Mutating a nanobody against a family I36 peptidase inhibitor

A patch of protein that mixes leucines, aromatic rings, acidic side chains and accessible backbone poses a chemical problem: a partner must cover the greasy parts while compensating any polar groups it takes out of water. The target here, a family I36 peptidase inhibitor from Actinomycetes, offers such a patch to a 115-residue nanobody. However plausible they seem, the structures and binding effects below are computed, not measured.

Target sequence, possibly one domain of the protein: MRVSTALAGFTAAAGLIGLTAVPASAAPYDDCRGLQLVCVFEHPDHGGLAVWTGAEDGTYRINYRTRTTGSNVVNSSSSFAHIKAYSGGKSCYVYPGREANLPGGINDNIGQIVITNWNGGLPAC

Starting nanobody: QLQLVESGGGLVQAGGSMRLSCAASRNISKFIIGWHRQAPGKQRELVAKIGRSKTYYADSVKGRFTISRDNTKNTVYLQMNSLKVEDTAVYYCAALENQVSQFYWGQGTQVTVSS

Folding the sequences together gives this model.
Amino acid sequence: MRVSTALAGFTAAAGLIGLTAVPASAAPYDDCRGLQLVCVFEHPDHGGLAVWTGAEDGTYRINYRTRTTGSNVVNSSSSFAHIKAYSGGKSCYVYPGREANLPGGINDNIGQIVITNWNGGLPAC
Amino acid sequence: QLQLVESGGGLVQAGGSMRLSCAASRNISKFIIGWHRQAPGKQRELVAKIGRSKTYYADSVKGRFTISRDNTKNTVYLQMNSLKVEDTAVYYCAALENQVSQFYWGQGTQVTVSS
């Protein structure tokens, strides 16, 4: 007997498989909150698209698109996110559970993100 | 494309145990996998998450739930012990890859804990 994907489609997948736009209520997940992630958004106030996500502690070199479009960081993780400029030497951190629009010198100029358990001795973004 | 299928849900008495499985359509070694749940009338919440080296548990399940992965079987498990009525929900697995902003979701499996 075939288990109907249509039922799964309406129980879970009505909300789930192929329906990410429908359950979701996808909006809460699209804005990074509640997901234990560090997300970079292309516009202030988590506007536009998330162009980068980090789910684990580590040091991440940032690609050209995120570097030149990244304007806001939402940190829904329990770690600190250090946002380091590509050029000019500025850095700042985003506290766990917080969001920040990136300051001048880092906005549209992200070179590296470090996800770790302390603020790194940096100023807050 | 990555497809995820949950299984293992059902009815269980409070205090009991249950193991959920999330089978993936391909290799998941680079993915971070999370279990989420949605109780009636509530928003979906992250329950547990597993990456390559780090796990996360929501405070409400810490000490009772264990997430694990078997990359050779492309499967992630959620072992749920000491179940409470409050754990009743549809449980979903989800996957994402670091530095990529795309999520994949399963269809969900119902867990009902009766007193």
């Amino acid at each position: 007997m075939r288990v109907s994907t249509a039922l799964a489609g309406f129980t879970a997948a009505a909300g789930l498989i192929g329906l990410t736009a429908v359950p979701a209520s996808a909006a809460p997940y699209d804005d990074c909150r509640g997901l234990q992630l560090v997300c970079v958004f292309e516009h202030p106030d988590h506007g536009g698209l998330a162009v980068w996500t980090g789910a684990e502690d580590g040091t991440y070199r940032i690609n050209y698109r995120t570097r030149t479009t990244g304007s806001n960081v939402v940190n829904s993780s329990s770690s600190f996110a250090h946002i380091k400029a590509y050029s000019g030497g500025k850095s700042c951190y985003v506290y766990p559970g917080r969001e920040a629009n990136l300051p001048g010198g880092i906005n549209d100029n992200i070179g590296q993100i470090v996800i770790t358990n302390w603020n790194g001795g940096l100023p807050a973004c | 494309q990555l497809q995820l299928v949950e299984s293992g849900g059902g009815l269980v008495q409070a205090g009991g145990s249950m193991r959920l499985s999330c089978a993936a359509s391909r290799n998941i070694s680079k993915f971070i996998i999370g279990w989420h749940r949605q109780a009636p009338g509530k928003q979906r919440e992250l329950v547990a998450k597993i990456g390559r080296s780090k796990t996360y548990y929501a405070d409400s399940v810490k000490g009772r739930f264990t997430i694990s992965r078997d990359n050779t079987k492309n499967t992630v498990y959620l072992q749920m012990n000491s179940l409470k009525v409050e754990d009743t929900a549809v449980y979903y697995c989800a996957a994402l890859e670091n530095q990529v902003s795309q999520f994949y979701w399963g269809q969900g499996t119902q867990v009902t804990v009766s007193s």

Numbering runs sequentially along each chain and follows no antibody scheme. All mutations are in the nanobody, whose binding loops are CDR1, CDR2 and CDR3, and target residues are always labelled as such. Each mutant is made from and compared with the reference, the best design so far.

Q: What do N98L and F103L, both in CDR3, do to the starting design?

A: They are predicted to diminish binding greatly, so the start remains the reference. N98 hydrogen-bonds to target E56 and the backbone of target A55, while F103 rests against target L35 and L37. Leucine offers neither the amide nor the ring, but the mutant cannot be placed reliably, so its contacts are unknown.

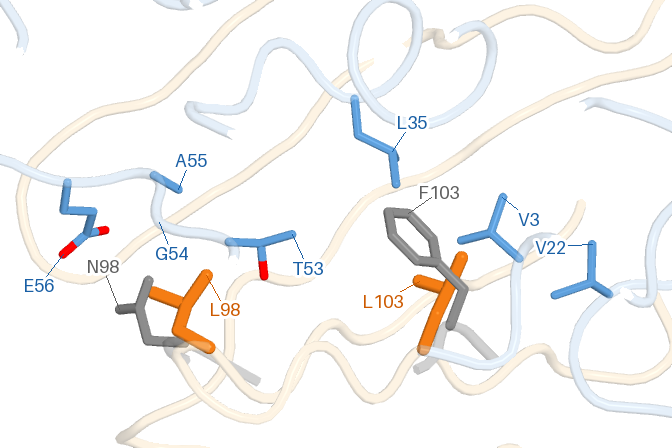
N98L and F103L near target L35, A55 and E56, with old side chains in gray, new ones in orange and target residues in blue. In every panel, a dashed line is a polar contact in that particular model; some don't hold up in repeat predictions, and the text doesn't count them.

Q: How does S101A in CDR3 fare?

A: It ranks better and becomes the reference. Serine touches target A50 and hydrogen-bonds to its backbone. Alanine gives up that bond and, in a shifted pose, lies against target A50 and V51, suggesting that a methyl group suits this nonpolar spot.

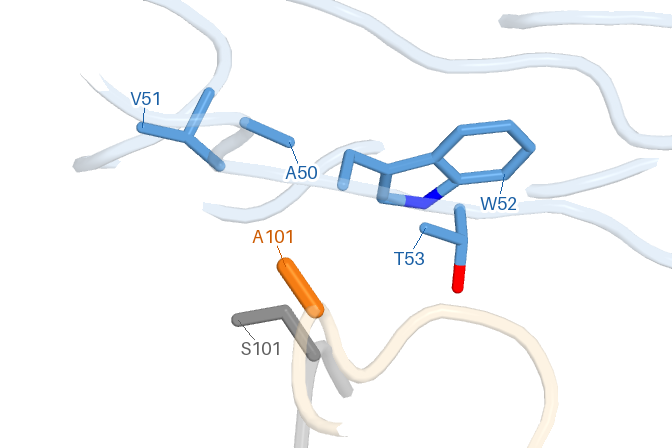
S101A beside target A50, V51, W52 and T53.

Q: What follows from L96V, N98E and V100G in CDR3?

A: The trio is predicted to boost binding and is carried forward. Position 96 moves from target L37 to target T53. E98 only grazes target T53 and Y60, losing the asparagine's bonds to target A55 and E56. G100 adds a backbone-to-backbone hydrogen bond with target T53.

Elsewhere, binder S53 gains hydrogen bonds to target E56, and binder I32 trades target E56 for target L37. Glycine's flexibility may help the loop pair with the target strand, though no mutation can be credited alone.

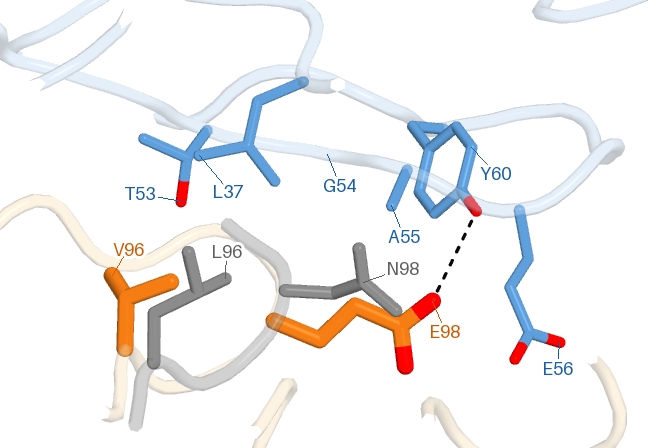
N98E and L96V near target L37, T53, E56 and Y60.

Q: What about G51L and R52P in CDR2, with Q99G in CDR3?

A: The set is predicted to be neutral and is not kept. L51 reaches target A55 and E56, where glycine had little contact, and P52 still touches target E56 but loses a backbone hydrogen bond. G99 keeps its backbone pairing with target T53 while forfeiting the glutamine's contacts with target W52 and Y60. Gains and losses may cancel in the shifted pose.

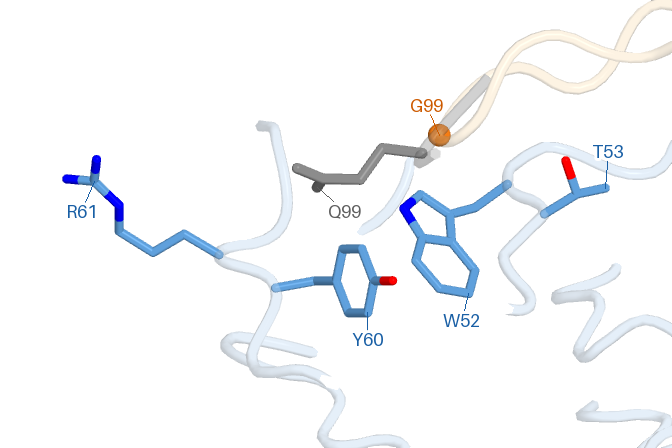
Q99G beside target W52, T53 and Y60.

Q: How does S53R in CDR2 compare with the reference?

A: It ranks about the same, and the reference stands. Arginine replaces the serine's side-chain hydrogen bond to target E56 with a salt bridge and also bonds to the backbone of target D57. However, the pose moves and binder E98 approaches target E56, so repulsion may offset the gain.

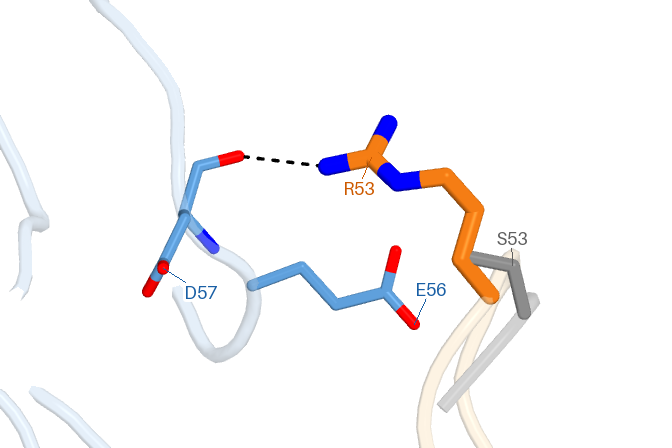
S53R beside target E56 and D57.

Q: What is the effect of Y56R in CDR2?

A: It is computed to be favorable and joins the reference. Tyrosine leans on target Q36, whereas arginine hydrogen-bonds to it. As the nanobody resettles, its framework residue H36 meets target G34 and L35, and its L46 leaves target L35. The benefit could come from the polar contact, the new seating or both.

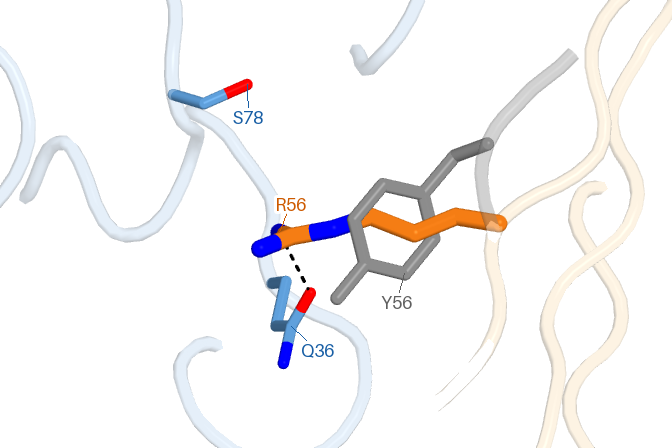
Y56R near target Q36 and S78.

Q: What happens when G34L in CDR1 accompanies E98D and G100I in CDR3?

A: The mutant underperforms badly in silico and is dropped. L34 gains packing against target L35. In the current reference, E98 touches and hydrogen-bonds to target Y60, but the shorter aspartate turns to target G54 and A55. I100 loses the glycine's backbone bonds to target T53. Disrupted strand pairing is a plausible cause, although the mutations are not tested separately.

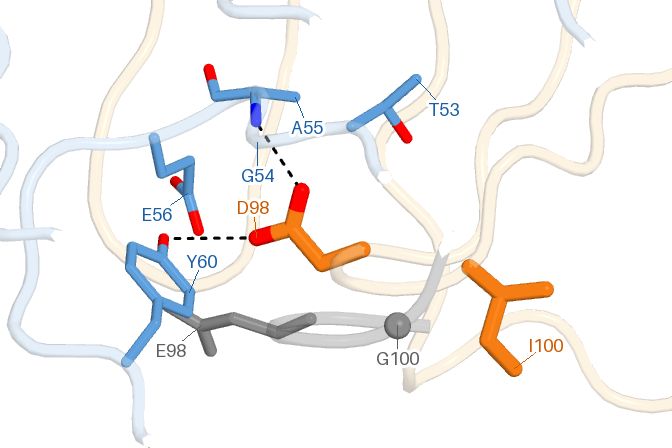
E98D and G100I near target T53, G54, A55 and Y60.

Q: How do R52S and S53V in CDR2 fare with V96Y in CDR3?

A: They are predicted to be strongly deleterious and are not retained. In the reference, R52 forms a salt bridge with target E56 and a hydrogen bond with target Y60, S53 bonds to target E56, and V96 sits against target T53. The mutant yields no trustworthy arrangement, so lost polar partners and crowding by tyrosine remain guesses.

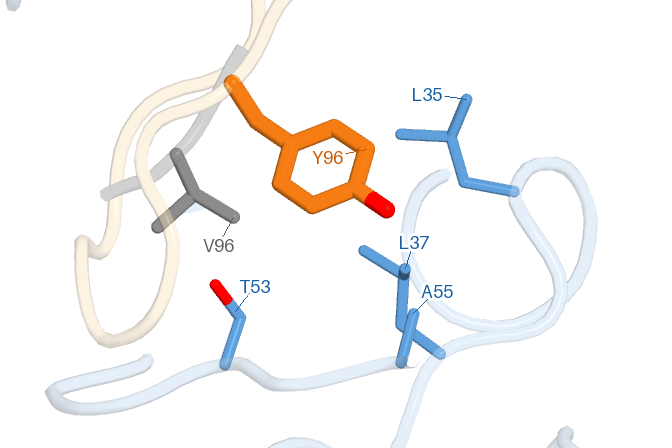
V96Y near target L35, L37, T53 and A55.

Q: What does G51L in CDR2 do by itself?

A: It ranks far worse, so glycine stays. Leucine presses on target E56, which glycine hardly reaches, but binder R52 loses its backbone bond and packing there, and binder I32 loses target G54. The added bulk may displace its neighbors. The earlier neutral set containing G51L had proline at 52, among other differences, so the cost seems to depend on context.

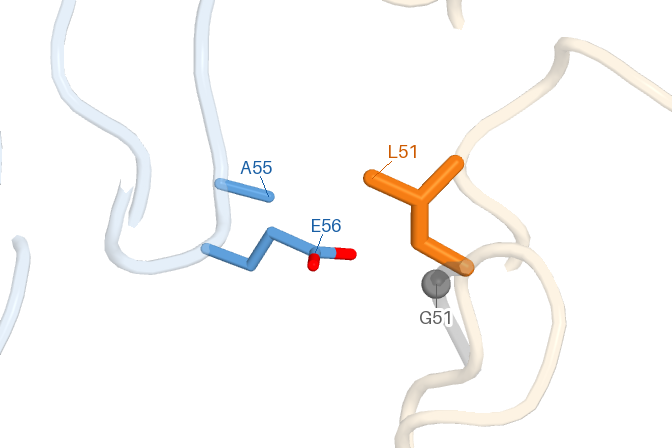
G51L beside target A55 and E56.

Q: What comes of pairing E98I with Q99G in CDR3?

A: The pair is computed to be highly unfavorable and is discarded. I98 cannot reproduce the glutamate's hydrogen bond to target Y60 and scarcely meets the ring. G99 retains backbone pairing with target T53 but loses the bond to target W52 and the packing on both rings. Stripping both side chains from this aromatic patch probably explains the decline.

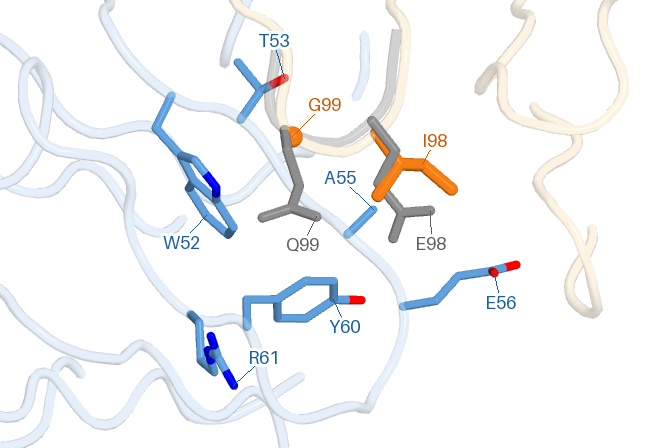
Q99G and E98I near target W52, T53 and Y60.

Q: And R52P together with S53R in CDR2?

A: This pair outperforms the reference in silico and takes its place. P52 gives up nearly all contact, while R53 takes over the salt bridge to target E56 and the hydrogen bond to target Y60. Binder E98 again lies near the like charge of target E56. Since S53R alone is neutral in an earlier reference, proline may shape the loop to aim the arginine, though the intervening Y56R could also matter.

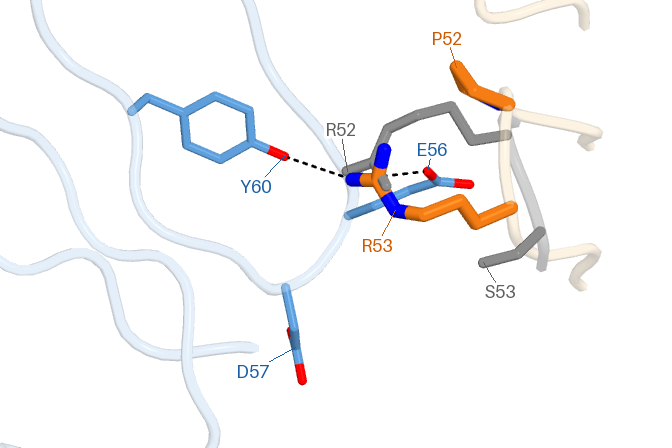
S53R and R52P near target E56, D57 and Y60.

Q: What is the result of R56K in CDR2 plus A95V and G100D in CDR3?

A: They are predicted to diminish binding and are left behind. K56 preserves the hydrogen bond that R56 now makes to target S78, D100 preserves the backbone bonds to target T53, and V95 loses a faint contact with target L35. The cost may be indirect, since binder V96, Q99 and H36 lose interactions with target T53, W52 and G34, respectively.

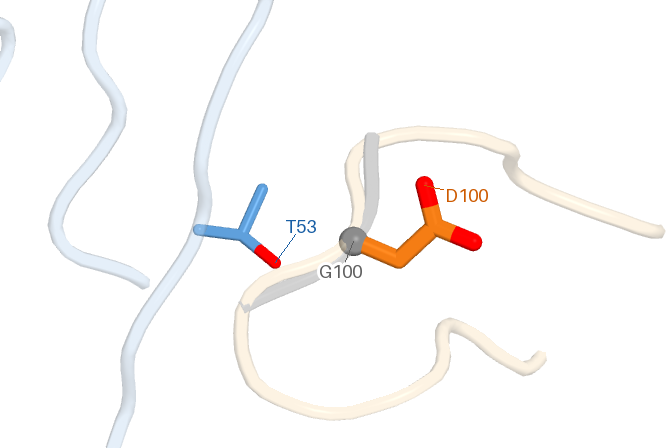
G100D beside target T53.

Q: How does the design respond to P52Y in CDR2 and F103R in CDR3?

A: It ranks far worse, and the reference is unchanged. P52 makes little contact, but F103 nestles among target D31, C32, L35, L37 and T53. No dependable complex emerges for the mutant. A charge in that largely nonpolar hollow is a likely liability, although losing proline may contribute.

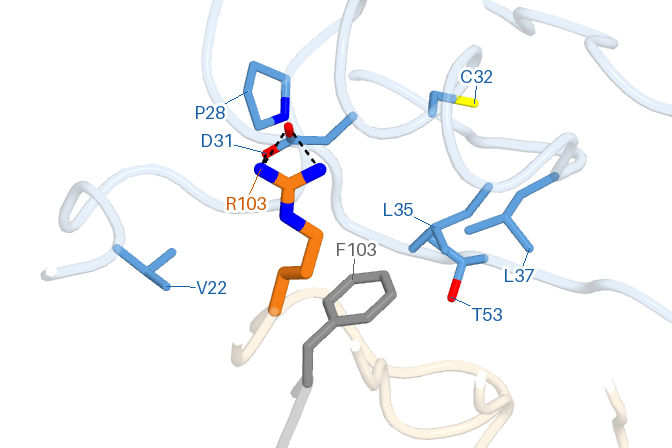
F103R among target D31, C32, L35, L37 and T53.

Q: What if K54R in CDR2 is combined with E98I and Q99G in CDR3?

A: The combination is predicted to be deleterious and is not adopted. R54 lies against target E56 but lacks the lysine's salt bridge to target D57. I98 and G99 again surrender most contact with target W52 and Y60, and binder R53 loses its bond to target Y60. Any of these losses could contribute.

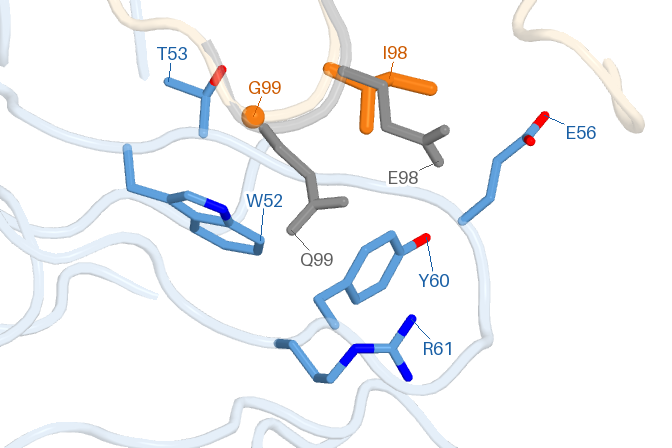
Q99G and E98I near target W52, T53, E56 and Y60.

Q: What does reversing a CDR3 charge with E98K do?

A: It is predicted to diminish binding sharply, so glutamate stays. Lysine removes the like-charge pairing with target E56, but it abandons target Y60 and only brushes target T53. The pose shifts, and binder R53 also loses its bond to target Y60. The interactions around that tyrosine appear to outweigh the repulsion.

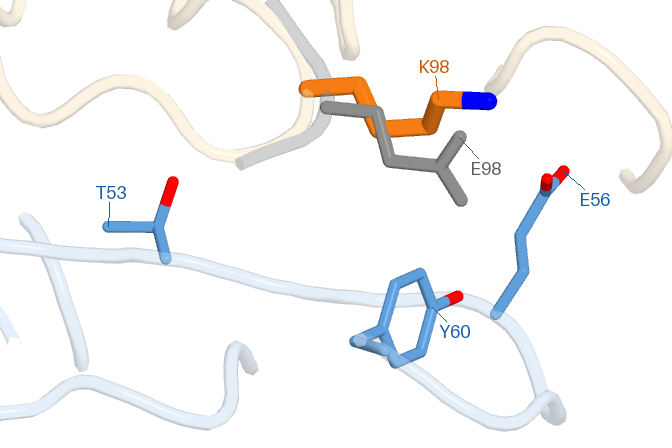
E98K near target T53, E56 and Y60.

Q: How does F103L in CDR3 fare alone?

A: It is computed to be very unfavorable, and phenylalanine is kept. Leucine touches target Y29 instead of the hollow around target L35 and L37. In the altered pose, binder I32 loses target L37 and binder H36 loses target G34. Hydrophobicity alone seems insufficient, and the broad ring probably helps seat the nanobody.

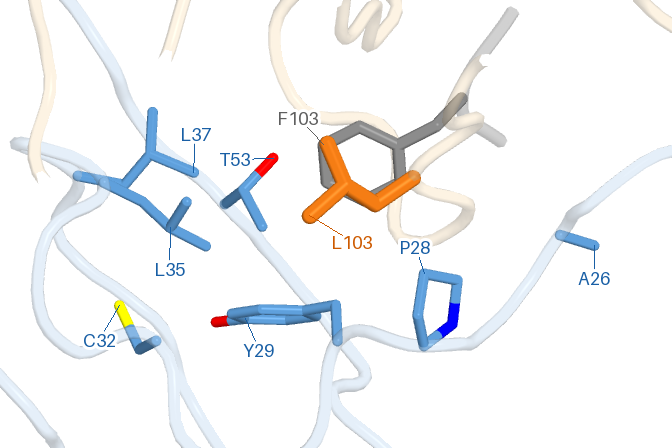
F103L near target Y29, C32, L35 and L37.

The best design overall carries R52P, S53R, Y56R, L96V, N98E, V100G and S101A. It ranks far better than the start, and its interface is predicted with confidence.

Final nanobody: QLQLVESGGGLVQAGGSMRLSCAASRNISKFIIGWHRQAPGKQRELVAKIGPRKTRYADSVKGRFTISRDNTKNTVYLQMNSLKVEDTAVYYCAAVEEQGAQFYWGQGTQVTVSS

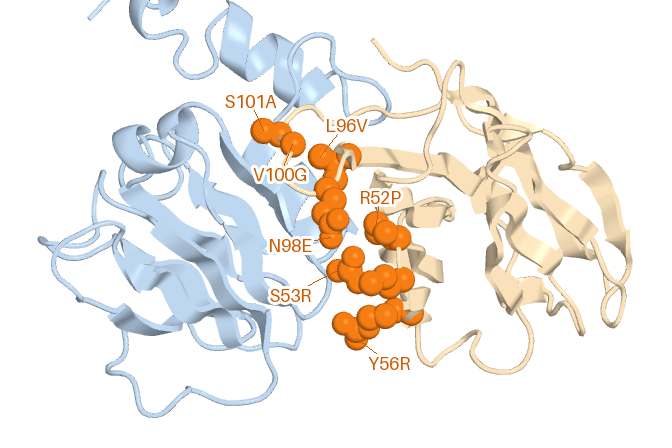
The whole final complex, with the target in pale blue, the binder in pale orange and the side chains that differ from the start as orange spheres.

Against this target, the predictions favor an aromatic ring at binder position 103 beside target L35 and L37, with binder I32 and H36 covering the adjoining surface. Along the target strand, they favor small residues: alanine at 101 and, as part of a set, valine at 96 and glycine at 100. The backbones of 99 and 100 pair with target T53. Long polar side chains, glutamate at 98 and less certainly glutamine at 99, suit target Y60 and W52.

In CDR2, the predictions favor proline at 52 with arginine at 53 facing target E56, lysine at 54 facing target D57, and arginine at 56 as a hydrogen-bond donor. The clearest things to avoid are leucine at 103, lysine at 98, and leucine at 51 next to arginine at 52. Arginine at 103, larger residues at 96 or 100, and the joint loss of the polar side chains at 98 and 99 also look unfavorable, though that evidence comes only from combined mutations.